The target was the antitoxin HicB from Sanguibacter.

Target sequence: MTLYTADAVRDGRWWLLTVDGVGATQSRSLKDAPDAVRGLVSAMQDVDPSTVEVTIHPQIGTDLLEHVEAARESVVRAARLQADAAAQSRAAARELLSIGLTGKDIATILDVSPQRVSQLLAS

Starting minibinder sequence: MSAEELILRVGRGGRPRFVELAIAAVRRDPELRREAERVLRRARTPGGIEEAKAFMIKLASVEYLRQ

Structure prediction before any mutation:
Amino acid sequence: MTLYTADAVRDGRWWLLTVDGVGATQSRSLKDAPDAVRGLVSAMQDVDPSTVEVTIHPQIGTDLLEHVEAARESVVRAARLQADAAAQSRAAARELLSIGLTGKDIATILDVSPQRVSQLLAS
Amino acid sequence: MSAEELILRVGRGGRPRFVELAIAAVRRDPELRREAERVLRRARTPGGIEEAKAFMIKLASVEYLRQ
Repeated sequence: MTLYTADAVRDGRWWLLTVDGVGATQSRSLKDAPDAVRGLVSAMQDVDPSTVEVTIHPQIGTDLLEHVEAARESVVRAARLQADAAAQSRAAARELLSIGLTGKDIATILDVSPQRVSQLLAS
Repeated sequence: MSAEELILRVGRGGRPRFVELAIAAVRRDPELRREAERVLRRARTPGGIEEAKAFMIKLASVEYLRQ
């Protein structure tokens, strides 16, 4: 099993796929690119396509790549913050219960439904 | 039909860099030109289309590696 890396550059409605030292091919989509590259490697080096492992590197520019990474990081941070907020609400609900408040009072204080208080306390 | 015309026919889809590499290859190498005329002429047959596709990859790859 040999690993090959292909650079994918958008060229009109196609992706131009190049493998250094091997050659070039194309595909309509990045999803289809690994199969196209296996065909390229098989043909140029006379090997079974099933022995070819492929990684596709889309060349979309440094600025756009940075924007994509920032967006992905923002999604991760939002998910973490949401989990932290749930944990804090659970802890607050437990403390209020421990001082004798009813679930109805806890729901009012936390500004959530009584059903949500039940979920917080059952965890 | 010239090698260039056969390449354009087999590589339908506008002017992608892939087709341009293949055309450059046959313009540079008379043996590739002759082989292209043999192989790509058969692209209309079921047995010939796969050979033609593989040959297009060879042409583009030869030119890519030269650059």

All structures and outcomes described here were computed predictions of the interface, and none was measured in a laboratory.

The first step, p.Ile57Glu, put a negative charge in the binder's fourth helix. Ile57 had no assignable partner, because the starting design had no reliable placement on the target. The result was a predicted loss. The variant was not reliably placed either, so no contact could account for the difference.

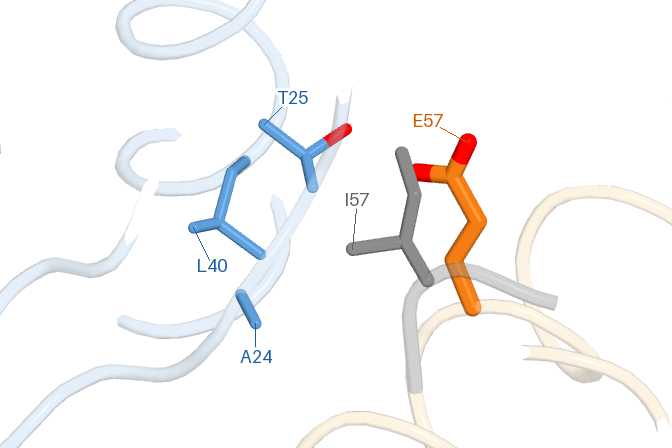
Binder mutation p.Ile57Glu, with the old side chain in gray, the new one in orange, and target Ala24, Thr25 and Leu40 in blue. Throughout, dashed lines are the polar contacts of just the one model drawn; only those that persist from model to model count as bonds in the text.

Step 2 returned to the starting sequence with p.Leu65Phe, near the end of the same helix, where the leucine's contacts were unknown. This variant was predicted to bind more weakly. With the larger, aromatic side chain, the binder's position remained uncertain.

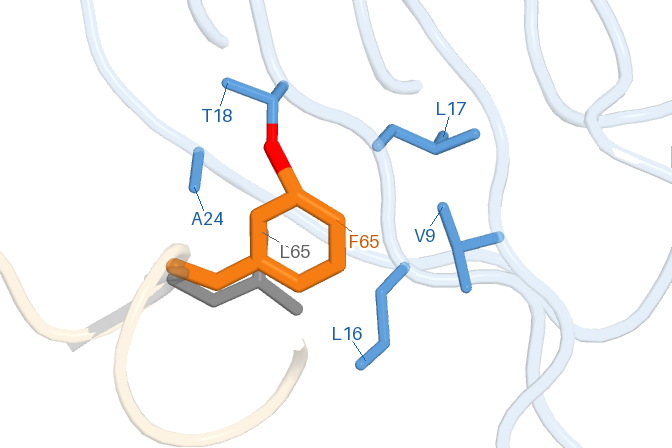
The p.Leu65Phe site with target Val9, Leu16, Leu17, Thr18 and Ala24, the old binder superimposed on the new pose.

In step 3, p.Tyr64Ser removed the ring of the neighboring residue, which also lacked defined partners. A predicted loss followed. No dependable arrangement of the complex emerged to show what the ring had contributed.

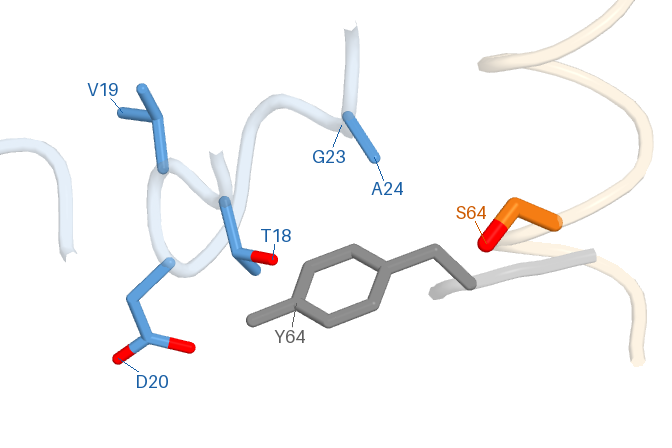
Binder mutation p.Tyr64Ser beside target Thr18, Val19, Asp20, Gly23 and Ala24.

Step 4, p.Leu65Tyr, again replaced the unplaced Leu65, this time with a ring bearing a hydroxyl. Predicted binding weakened. Both aromatic residues had thus fared worse than leucine, although the docking was too uncertain to suggest why.

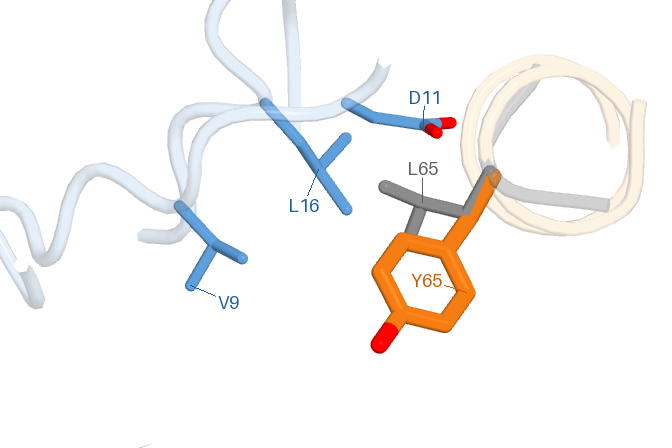
The p.Leu65Tyr site with target Val9, Asp11 and Leu16, the old binder overlaid on the new pose.

Step 5 moved to the binder's second helix with p.Leu21Phe, at a leucine with no established target contacts. The mutation brought a predicted loss. The added hydrophobic bulk left the binder without a settled position, and the cause was unresolved.

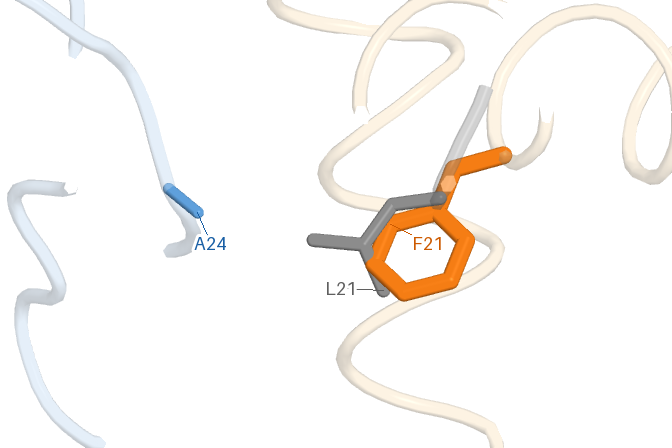
Binder mutation p.Leu21Phe shown with target Ala24.

In step 6, p.Ile57Leu shifted the branch point of a fourth-helix side chain whose partners were still undefined. The variant was expected to bind more weakly than the starting design, which remained the working design. No trustworthy contacts were available to explain this.

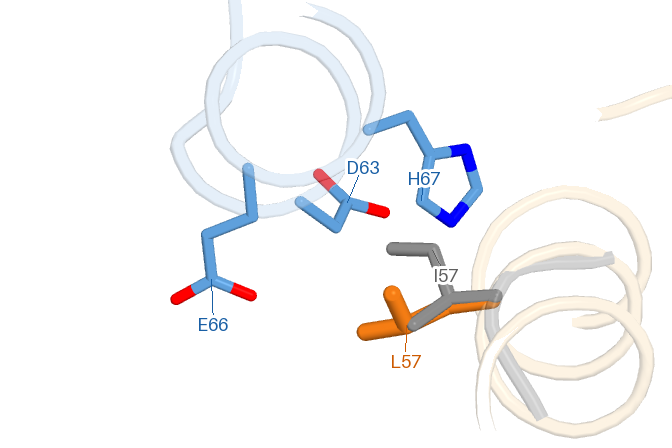
The p.Ile57Leu site with target Asp63, Glu66 and His67, the old binder superimposed on the new pose.

Step 7, p.Lys53Arg, exchanged one positive residue for another in the fourth helix, where the lysine had no assignable partner. The outcome was a large predicted gain, and the variant became the working design. The binder now had a credible placement, yet Arg53 made no consistent contact with the target, so direct contacts did not explain the gain. Arginine's guanidinium group can donate more hydrogen bonds than lysine's amine, and it may have steadied the binder's own fold.

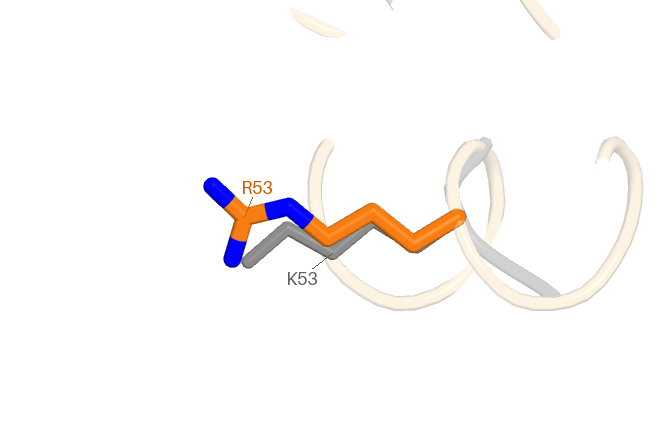
Binder mutation p.Lys53Arg, with no target residue near enough to be drawn.

Step 8 introduced p.Arg17Ala at the start of the second helix. Arg17 had rested against target Asp11 and Leu16 and formed a backbone hydrogen bond to Asp11. The variant was predicted to bind more tightly, and the mutation joined p.Lys53Arg in the working design. Ala17 kept the hydrogen bond while giving up the packing. Despite the nearby negative charge, the long arginine apparently contributed little, and a small, helix-favoring residue may have presented the backbone at less cost.

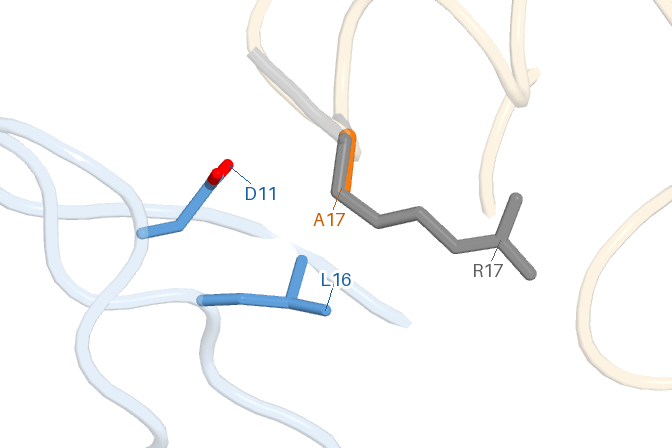
Binder mutation p.Arg17Ala next to target Asp11 and Leu16.

In step 9, p.Gly14Trp replaced a glycine in the loop before the second helix that had no persistent contact with the target. The predicted loss was large, and the binder could no longer be placed reliably. The loop may have needed backbone angles that glycine adopts easily, or there may have been no room for an indole ring.

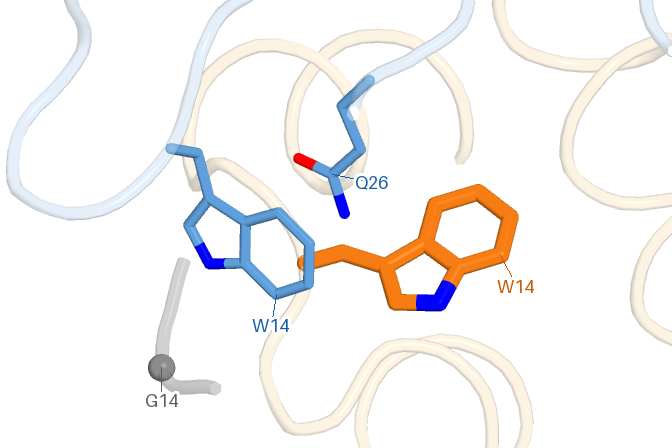
Binder mutation p.Gly14Trp near the target's Trp14 and Gln26, the variant overlaid on the earlier design's pose.

Step 10 applied p.Ile57Glu to the working design, in which Ile57 lay against target Leu40. Predicted binding fell sharply, and the defined docking disappeared. A carboxylate pressed against leucine would shed water without gaining a polar partner, which probably made it a poor substitute. The direction matched step 1, but here the loss could be linked to a specific hydrophobic contact.

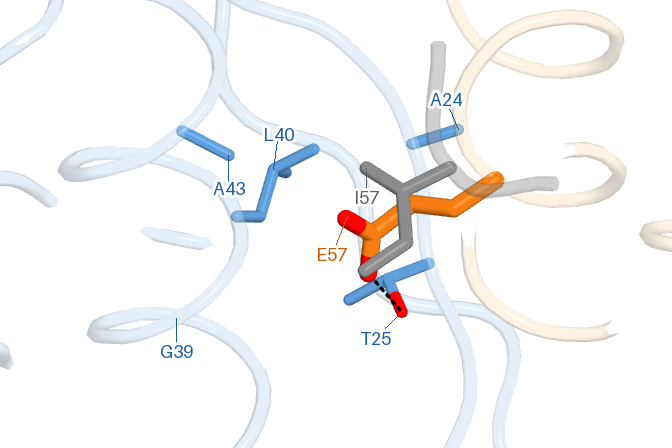
Binder mutation p.Ile57Glu among target Ala24, Thr25, Gly39, Leu40 and Ala43.

Step 11, p.Ser61Gly, removed a side chain one turn farther along the fourth helix. Ser61 had fitted against target Gly23 and Met44 and hydrogen-bonded to the backbone of target Ala24. This variant was predicted to bind far more weakly. Its position on the target became uncertain, plausibly because glycine lacked the hydroxyl and also made the helix more flexible.

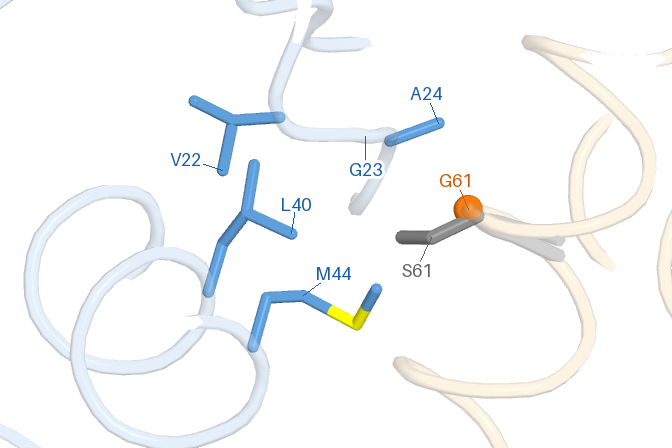
The p.Ser61Gly site with target Val22, Gly23, Ala24, Leu40 and Met44, the variant superimposed on the earlier design's pose.

In step 12, p.Ser61Thr added a methyl group to the same serine, retaining the hydroxyl that had reached target Ala24. A large predicted loss resulted, again without a dependable placement. A hydroxyl alone was apparently insufficient, and the branched threonine may have crowded target Gly23 and Met44 or misdirected the hydrogen bond. Together, the two substitutions suggested a tight site that needed both serine's polarity and its small size.

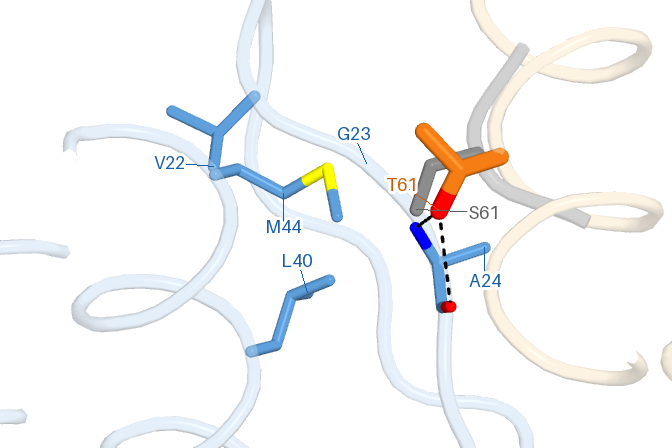
Binder mutation p.Ser61Thr among target Val22, Gly23, Ala24, Leu40 and Met44.

Step 13, p.Ala17Tyr, placed a ring where alanine had made only the backbone hydrogen bond to target Asp11. Modelled binding was weaker. Tyr17 preserved that bond and leaned on target Leu16, while binder Ile57 gained a contact with target Thr25. Arginine and tyrosine had both reached Leu16 and both trailed alanine, suggesting that this packing did not repay the cost of accommodating a large side chain.

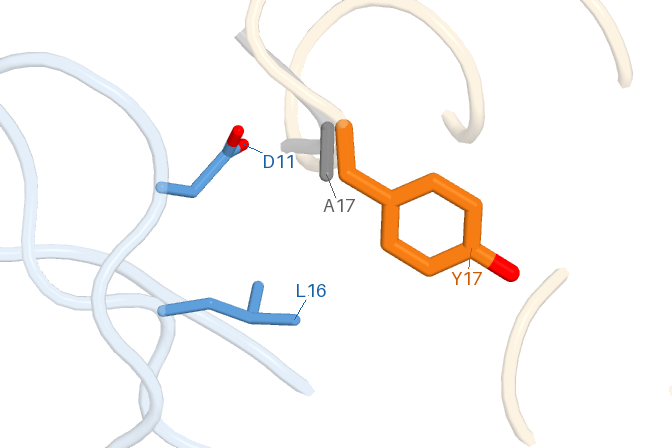
Binder mutation p.Ala17Tyr beside target Asp11 and Leu16.

In step 14, p.Leu65Ala shortened a fourth-helix leucine that covered target Gly21 and Val22, where a loop led into a strand. The mutation produced a predicted loss. The binder stayed docked, but Ala65 made no lasting contact with the target. Leucine's nonpolar reach therefore seemed to support the interface without being essential to its placement.

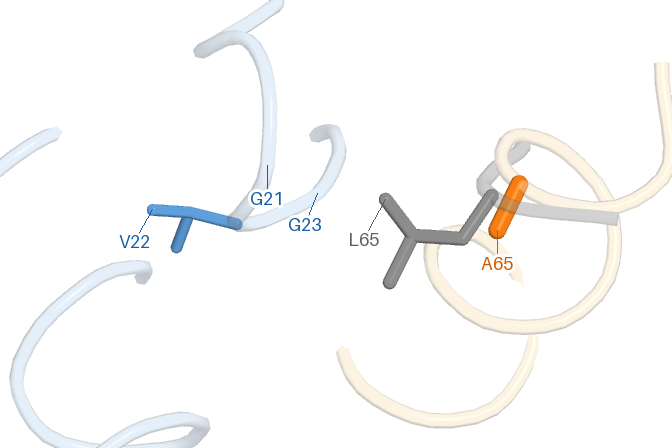
Binder mutation p.Leu65Ala with target Gly21, Val22 and Gly23.

Step 15 made the mutation p.Lys58Tyr in the fourth helix, where the lysine had lain along target Met44. The variant was predicted to bind more weakly. Tyr58 touched the same methionine, so the contacts offered no clear explanation. Lysine's flexible hydrocarbon stem may simply have conformed to it better than a rigid ring.

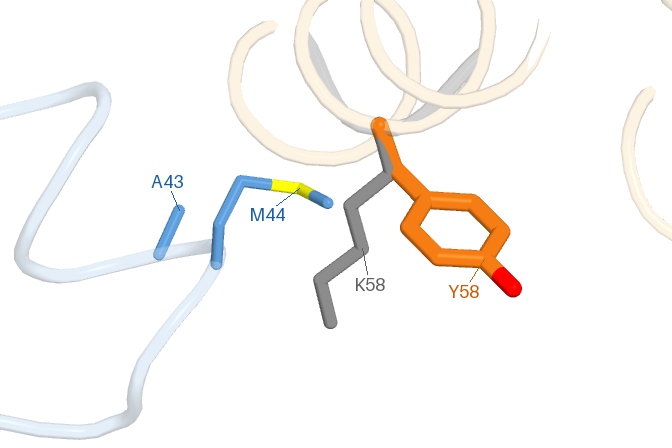
Binder mutation p.Lys58Tyr next to target Ala43 and Met44.

In step 16, p.Tyr64Ser was applied to the working design, whose Tyr64 spanned target Thr18, Gly23 and Ala24. Predicted affinity dropped steeply, and the complex no longer had a well-defined arrangement. A flat ring can lie close over glycine and alanine in a strand, and serine was probably too short to cover that surface. The same mutation had also been unfavorable in step 3.

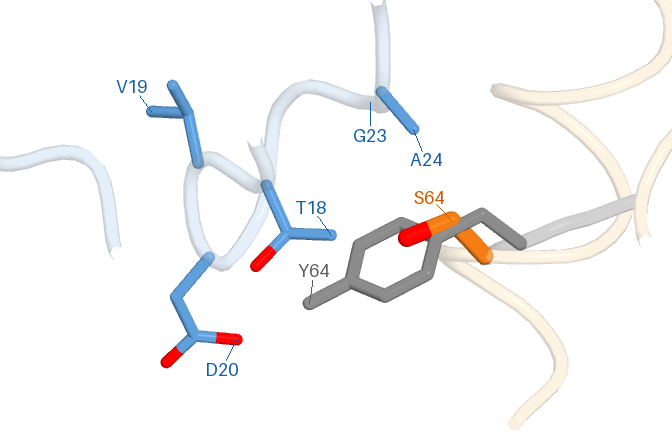
The p.Tyr64Ser site with target Thr18, Val19, Asp20, Gly23 and Ala24.

Step 17, p.Pro16Asn, changed the loop residue just before the second helix, a proline that had sat against target Trp14. The outcome was a predicted loss. Asn16 formed a hydrogen bond to target Gln26 in place of the tryptophan contact, and binder Ile57 picked up target Thr25. These additions apparently failed to compensate for proline's rigidity and its fit against an aromatic ring.

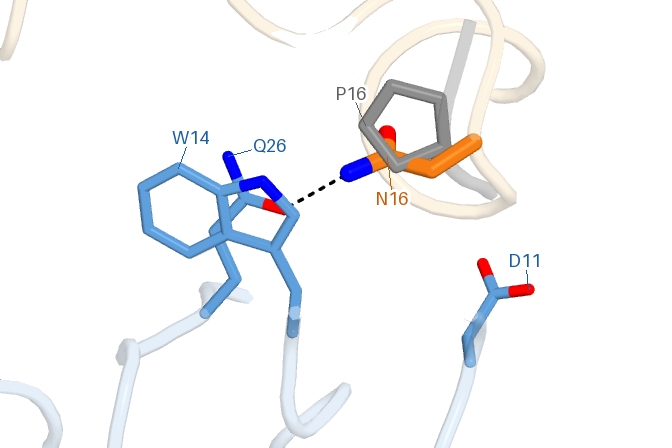
Binder mutation p.Pro16Asn near target Asp11, Trp14 and Gln26.

The best design overall was the one from step 8, carrying p.Arg17Ala and p.Lys53Arg, and it was predicted to bind far more tightly than the starting design.

Final sequence: MSAEELILRVGRGGRPAFVELAIAAVRRDPELRREAERVLRRARTPGGIEEARAFMIKLASVEYLRQ

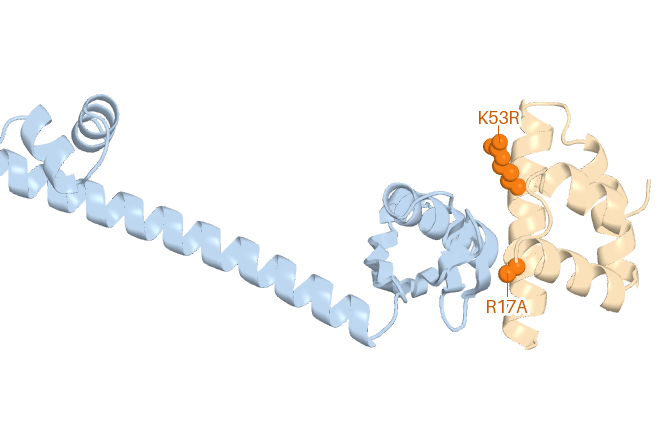
The whole final complex, with the target in pale blue, the binder in pale orange, and the side chains from p.Arg17Ala and p.Lys53Arg as orange spheres.

The predictions favored a binder that engaged HicB through two regions. In the fourth helix, they favored hydrophobic Ile57 against target Leu40, flexible Lys58 along target Met44, and small, polar Ser61 bonded to the backbone of target Ala24. Farther along, aromatic Tyr64 covered target Thr18, Gly23 and Ala24, and aliphatic Leu65 reached target Gly21 and Val22. Around the start of the second helix, they favored Pro16 against target Trp14 and a small residue at position 17, with its backbone bonded to target Asp11. Binder Phe18 lay across target Ala24, Thr25 and Gln26, although it was never varied. Arg53 and Gly14 of the binder were strongly preferred over the alternatives tried, despite having no consistent target contact.

The changes the predictions most disfavored were a negative charge at binder position 57, shrinking or branching Ser61, removing the ring of Tyr64, and placing a bulky residue at Gly14. Large side chains at position 17, tyrosine at 58, alanine at 65 and asparagine at 16 carried smaller predicted penalties, in some cases even though they added contacts with the target.